# A nanobody against the ATP synthase epsilon subunit

The nanobody covered a surface made mostly of β-strands on the F1 epsilon subunit of a Pseudomonadota ATP synthase. Leucines and valines filled the middle of this patch, with polar and charged residues around them.

Target: MKFTLLTPAQQLAETEATYVTVAGEAGDFGVLPGHMPLVSTLRPGGTVSVTDKDGKTETFTVSAGVAEVSPTSVVILAETATRA

Starting nanobody: DVQLVESGGGSVQAGGSLRLSCAASGRIDGPVLDAWFRQAPGKEREFVVAIDGGGVFTSYADSVKGRFTISVDNAKDTVYLQMNSLKPEDTAVYYCAAVVYNEEKDRNEPYWGLGTQVTVSS

The predicted pose of the binder on its target:
Amino acid sequence: MKFTLLTPAQQLAETEATYVTVAGEAGDFGVLPGHMPLVSTLRPGGTVSVTDKDGKTETFTVSAGVAEVSPTSVVILAETATRA
Amino acid sequence: DVQLVESGGGSVQAGGSLRLSCAASGRIDGPVLDAWFRQAPGKEREFVVAIDGGGVFTSYADSVKGRFTISVDNAKDTVYLQMNSLKPEDTAVYYCAAVVYNEEKDRNEPYWGLGTQVTVSS
């Protein structure tokens, strides 16, 4: 599934992911390919992690934002984000 | 190239209503995501609401649930934010944002508006 992390200043990440974790306001959740569609508000100061097809994991700390999930993609739009 | 322009901001007394519009320049076919953020003076920009490209799934910040409603008019490439029961705490610059898939580059691209001021007085 395609993972994209965007902020107003830059695109921080774009990769083919096998697993993504999201710190949503209602709680942390995991995303695998084929996940049902949803939109979730991000928990400010929470983390987003992405594991690529090689098993390498990157982690980001995000501020205010939103996650859009589809069966083939995860898009994170956040005001700010930093690599952990 | 896509540009987002907000309108509909202004001053209103507490308990009043405003409707913000976010018009895209050019035609956007199937945005991935449409969203509203806001930034009050001296505060960090915060999330308000988002809706997926299909118009089915939404997420609202707790502070606006039940008072604000996002909607989309794809025929006009315009996103709306209906703000009811406004409070002085809603005073902020409101920014629209969109994520659009760029077929030529095979990537998702973000677009942000310049913002519109909303002032709610008691």

All structures and outcomes came from computation, and none was measured in an experiment. Numbering runs sequentially along each chain.

At the start, the binder's framework residues Phe37, Phe47 and Trp112 lay against the target around Gly65, Val66 and Leu77. CDR1 reached target Glu68, CDR2 followed Pro37 to Thr41, and CDR3 covered the N-terminal strands. Each mutant was compared with the reference, the best design up to that point. Swaps always refer to the binder.

## 1. Asn108Asp and Pro110Lys

This mutant was predicted to keep its affinity, and the reference stood. Asp108 retained the hydrogen bond to target Thr4, while Lys110 reached beyond Leu6 to bond with the Pro8 backbone. Possibly offsetting that gain, binder Asp106 lost its salt bridge to Lys2 and binder Trp112 left Leu77.

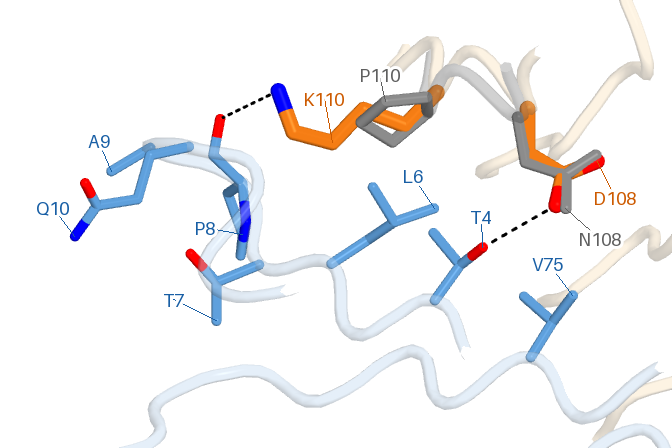
Pro110Lys and Asn108Asp near target Thr4, Leu6 and Pro8, with old side chains gray, new ones orange and target residues blue. Each close-up shows one of several predicted models, with close polar atoms joined by dashes; the discussion ignores those that don't recur across predictions.

## 2. Ala50Asp and Asp106Ser

Engagement with the target likely faded sharply, and no reliable complex emerged. Ala50 had rested on target Val66, a hydrophobic spot where burying a carboxylate could be costly. Asp106Ser also removed the charge that paired with Lys2.

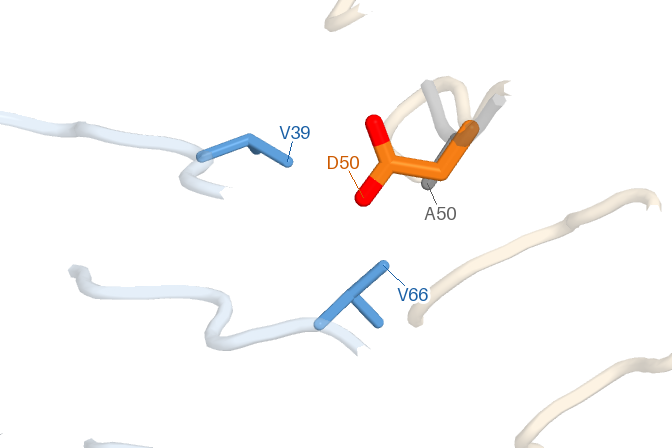
Ala50Asp beside target Val39 and Val66.

## 3. Ala50Phe, Thr58Phe and Arg107Asp

The mutant showed far poorer predicted binding and could not be placed with confidence. Phe50 may have crowded target Val66, and Asp107 put a negative charge where arginine had paired with Glu14. Thr58 had only grazed Val39.

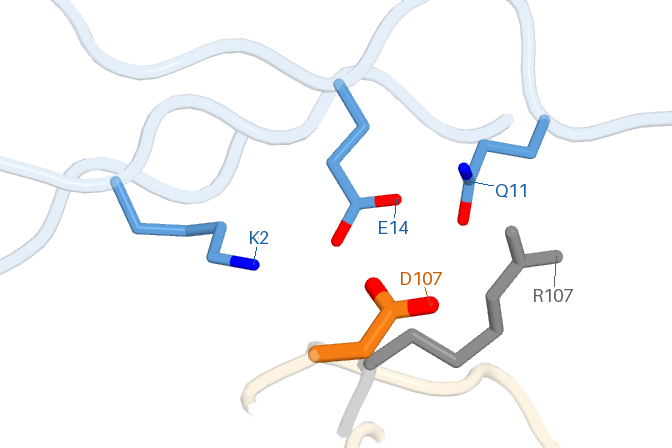
Arg107Asp near target Lys2, Gln11 and Glu14.

## 4. Leu33Phe, Ser59Trp and Arg107Ser

Predicted affinity fell steeply. Phe33 added contact with target Val66, but Trp59 traded serine's hydrogen bonds to Thr41 for one to the Val39 backbone, and Ser107 gave up the Glu14 salt bridge. Binder Phe57 and Val99 also lost Leu38 and Val75, respectively, suggesting that the larger rings disturbed the fit.

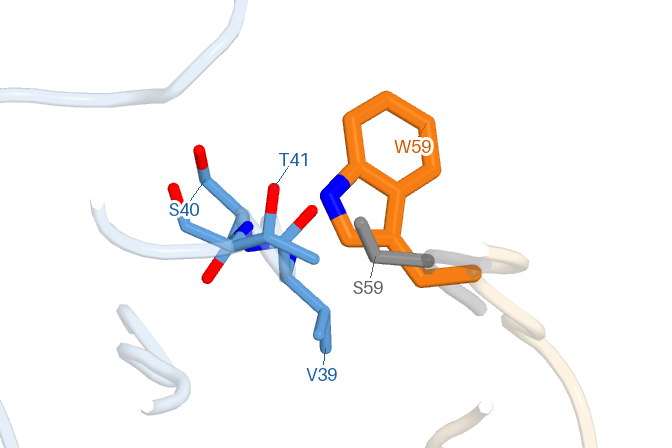
Ser59Trp against target Val39, Ser40 and Thr41.

## 5. Asp52Tyr, Asn108Thr and Pro110Trp

Engagement was expected to weaken greatly, and the binding mode became uncertain. Tyr52 removed a negative charge near target Glu68, which should have been welcome. However, Thr108 replaced the asparagine bonded to Thr4, and Trp110 may have been too large for proline's place on Leu6.

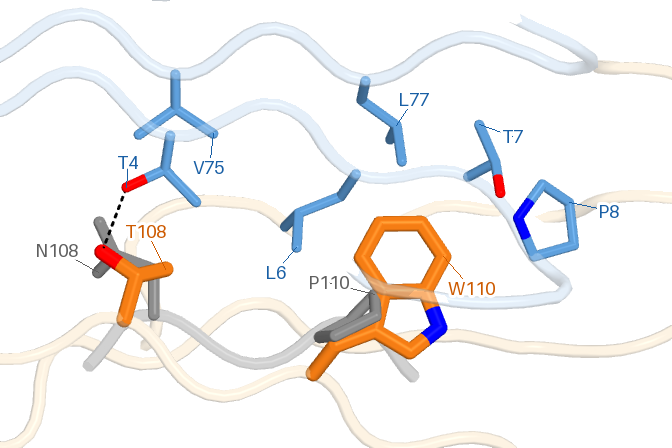
Asn108Thr and Pro110Trp near target Thr4, Leu6 and Leu77.

## 6. Val32Trp, Thr58Trp and Ser59Trp

Modelled binding was much poorer, with no trustworthy pose. Bulky indoles replaced small side chains facing target Glu68 and the Val39 to Thr41 strand. Crowding was a plausible cause, as was removing the Ser59 hydroxyl.

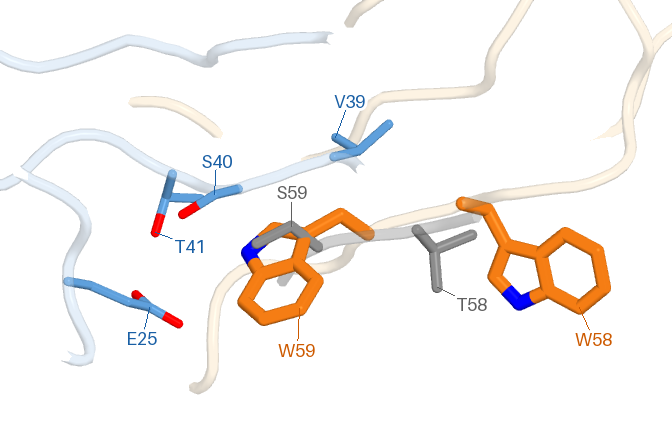
Ser59Trp and Thr58Trp near target Val39, Ser40 and Thr41.

## 7. Ala50Tyr and Pro110Phe

The mutant was predicted to lose much of its affinity and found no convincing placement. Ala50 and Pro110 had sat directly on target Val66 and Leu6, so aromatic rings at either site might have held the surfaces apart.

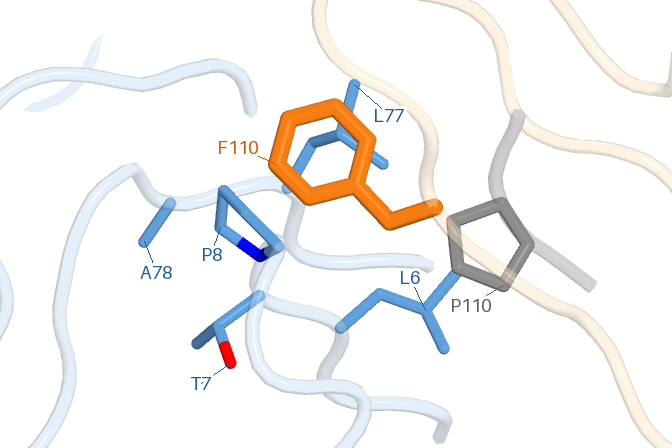
Pro110Phe near target Leu6, Pro8 and Leu77.

## 8. Thr58Met and Asn108His

Engagement likely intensified, and this mutant became the reference. His108 kept the hydrogen bond to target Thr4 and also packed against Val75, as suits a ring that is both polar and flat. Binder Asp52 no longer sat close to the like-charged Glu68. Met58 merely brushed Val39, so histidine offered the clearer explanation, though it was not tested alone.

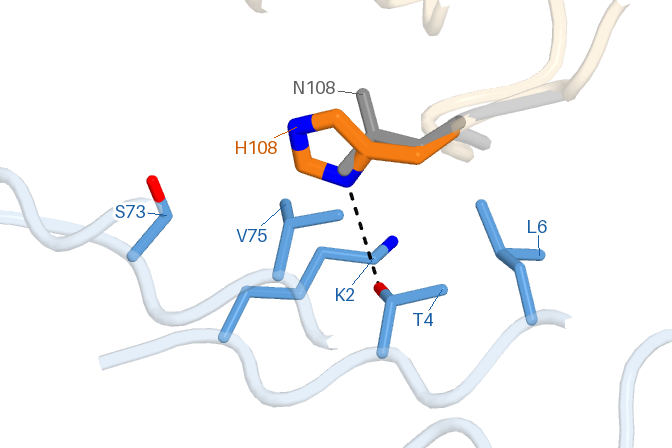
Asn108His near target Thr4 and Val75.

## 9. Leu33Lys, Met58Tyr and His108Asn

Predicted binding was far poorer, and the complex was no longer well defined. Lys33 brought a charge to a site where leucine had touched target Leu77 as well as Glu68. Asn108 removed the ring that had reached Val75, and Tyr58 added bulk near Val39.

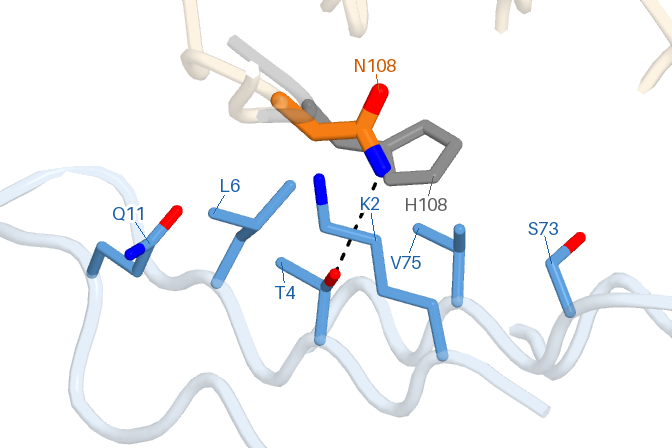
His108Asn near target Thr4 and Val75.

## 10. Ser59Ala, Asp106Ser and Arg107Tyr

The mutant lost affinity in the prediction. Ala59 still lay against target Val39 and Ser40 but could not hydrogen-bond to Thr41. Ser106 kept only the backbone bond to Lys2, and Tyr107 lost the salt bridge to Glu14. These polar losses probably added up.

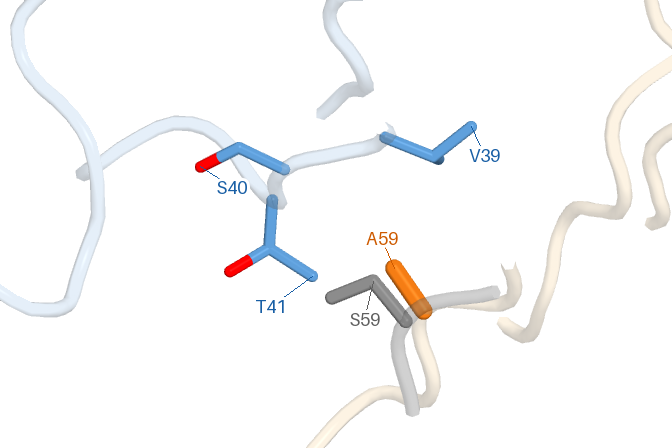
Ser59Ala beside target Val39, Ser40 and Thr41.

## 11. Leu33Asn and Phe57Tyr

Engagement likely faded a great deal, with no dependable model of the complex. Asn33 put an amide where leucine had covered target Leu77, perhaps the greater disruption. Tyr57 added a hydroxyl to the ring that had lain along Pro37 to Val39.

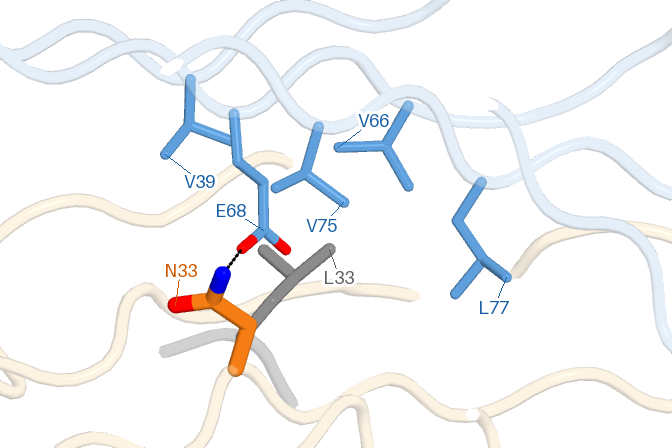
Leu33Asn near target Val66, Glu68 and Leu77.

## 12. Phe57Asn and Pro110Ser

The mutant showed better predicted binding and became the reference. Asn57 held on to target Leu38 and Val39 but released Pro37, while Ser110 stayed on Leu6. The contacts did not explain the gain, although they indicated that neither ring was essential.

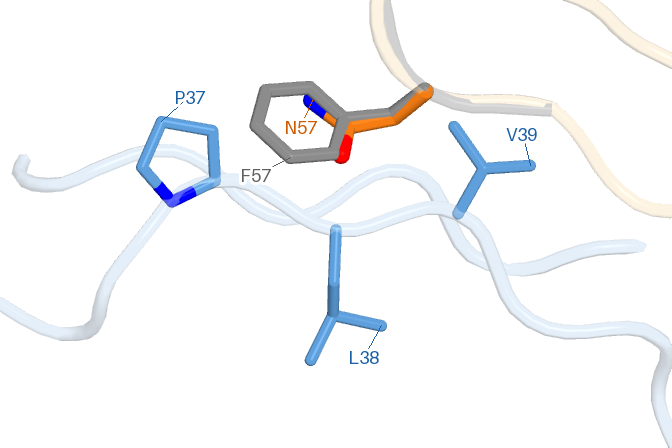
Phe57Asn beside target Pro37, Leu38 and Val39.

## 13. Asp34Met and Asp106Gly

Computed affinity held level, leaving the reference in place. Position 34 made no lasting target contact with either side chain. Gly106 lost the salt bridge to target Lys2 but kept the backbone hydrogen bond, and binder Val32 regained contact with Glu68. The salt bridge appeared dispensable here.

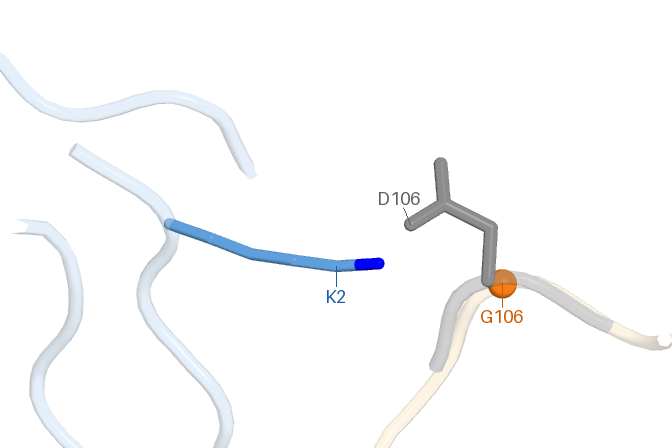
Asp106Gly beside target Lys2.

## 14. Ile28Asn, Arg107Ser and Glu109Tyr

Engagement was predicted to strengthen, and these swaps were carried forward. In the reference, Arg107 had only skimmed target Glu14, whereas the short Ser107 hydrogen-bonded to it. Binder His108 gained a backbone bond to Gln11 and Val32 met Glu68, though Leu33 left Leu77. Asn28 had no steady contact and Tyr109 hardly reached Leu6.

A better-seated CDR3 may explain the gain. Ser107 had also appeared in the much weaker mutant 4, so any benefit seemed to depend on context.

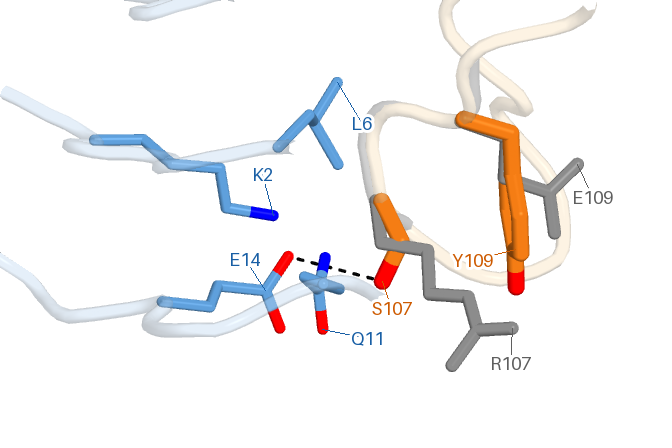
Arg107Ser and Glu109Tyr near target Leu6, Gln11 and Glu14.

## 15. Asp106Gly and Ser110Leu

The mutant showed poorer modelled binding. Leu110 reached target Leu77 as well as Leu6, but binder Val99 lost Val75 and Leu77, and His108 lost its bond to Gln11. Gly106 again dropped the Lys2 salt bridge. Since that had been tolerated in mutant 13, leucine displacing its neighbors was the likelier cause.

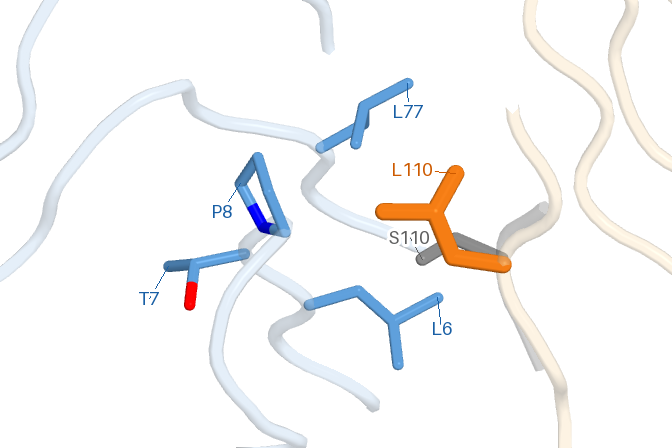
Ser110Leu near target Leu6 and Leu77.

## 16. Glu103Tyr and Asp106Gly

Affinity was predicted to stay about the same, so neither swap was kept. Position 103 had no persistent target contact before or after. Gly106 again preserved the backbone bond to target Lys2 without the salt bridge, and binder Ser107 picked up a hydrogen bond to Gln11.

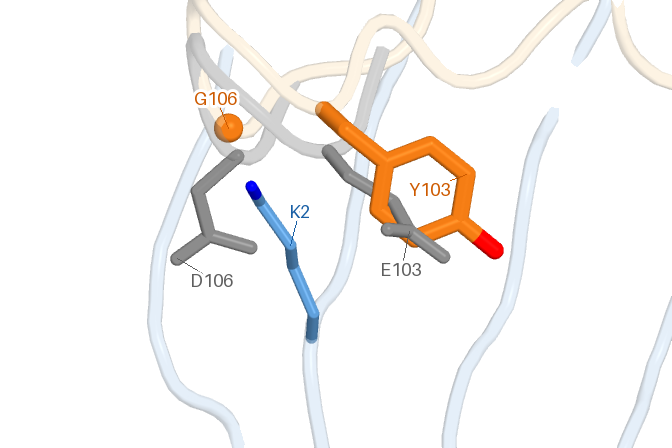
Asp106Gly and Glu103Tyr, shown with target Lys2.

## 17. Ala50Phe and Ser107Gln

Engagement likely fell off steeply. Phe50 touched target Val39 as well as Val66, and binder Trp112 gained Thr7. However, binder Leu33 lost Val39 and Glu68, and Phe47 lost Gly65, as though the new ring had wedged the interface open. Gln107 also forfeited the hydrogen bond to Glu14.

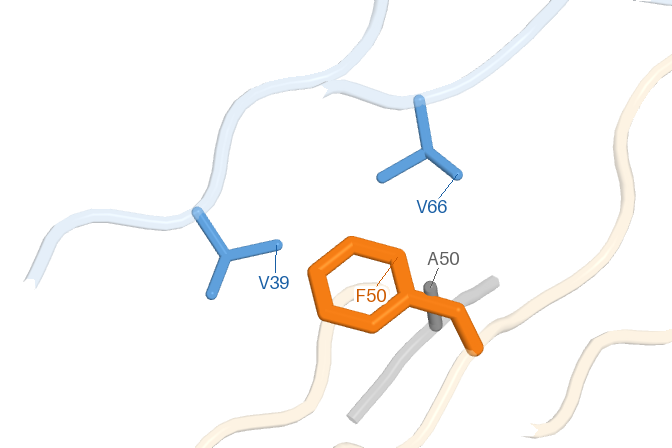
Ala50Phe against target Val39 and Val66.

## 18. Leu33Val, Asn57Ile and Ser59Thr

Predicted binding was poorer. Ile57 recovered target Pro37, but the shorter Val33 no longer reached Val39. Thr59 kept a hydrogen bond to Thr41 while losing the one to its backbone, perhaps because the added methyl shifted the hydroxyl.

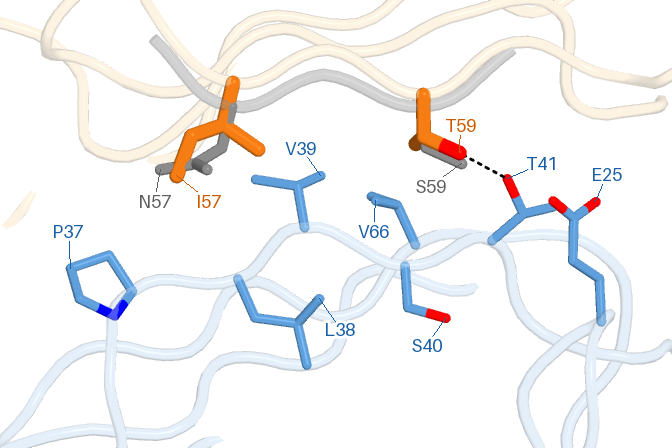
Ser59Thr and Asn57Ile along target Pro37 to Thr41.

## The resulting design

Mutant 14 was the best overall, with far better predicted binding than the start and a confidently modelled interface. It carried Ile28Asn, Phe57Asn, Thr58Met, Arg107Ser, Asn108His, Glu109Tyr and Pro110Ser.

Final nanobody: DVQLVESGGGSVQAGGSLRLSCAASGRNDGPVLDAWFRQAPGKEREFVVAIDGGGVNMSYADSVKGRFTISVDNAKDTVYLQMNSLKPEDTAVYYCAAVVYNEEKDSHYSYWGLGTQVTVSS

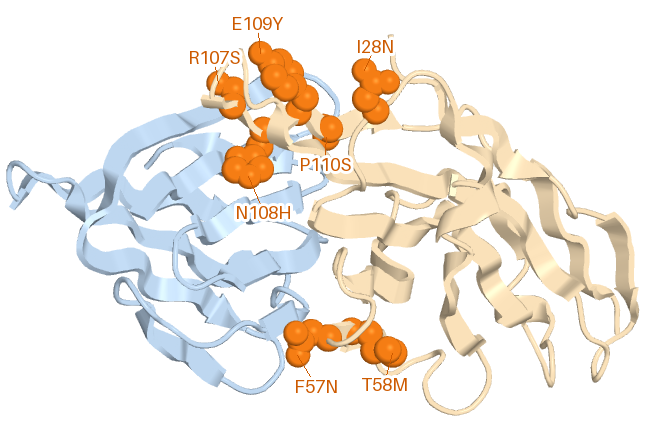
The final complex, with the target pale blue, the binder pale orange and the changed side chains as orange spheres.

## What this target wants

The predictions favored a close hydrophobic fit in the center. Binder Phe37, Phe47, Val99 and Trp112, which were never varied, covered target Gly65, Val66, Val75 and Leu77, while Arg45 paired with Glu79. Every mutant that replaced Leu33, Ala50 or Ser59 fared worse. This pointed to leucine against target Val39 and Glu68, a tiny side chain over Val66, and a small hydroxyl for Thr41.

Around the rim, the predictions favored modest polar side chains: Asn57 on target Leu38 and Val39, Ser107 at Glu14, His108 across Thr4 and Val75, and Ser110 on Leu6. At binder position 106, the backbone bond to Lys2 persisted without the charge, and the salt bridge seemed optional.

The models argued against aromatics at binder positions 50, 58 and 59, bulky hydrophobes at 110, and polar or charged residues at 33 and 50. Because swaps always came in groups, these preferences remain inferences. Repeatedly, a larger side chain gained contacts of its own while its neighbors lost theirs and predicted binding fell.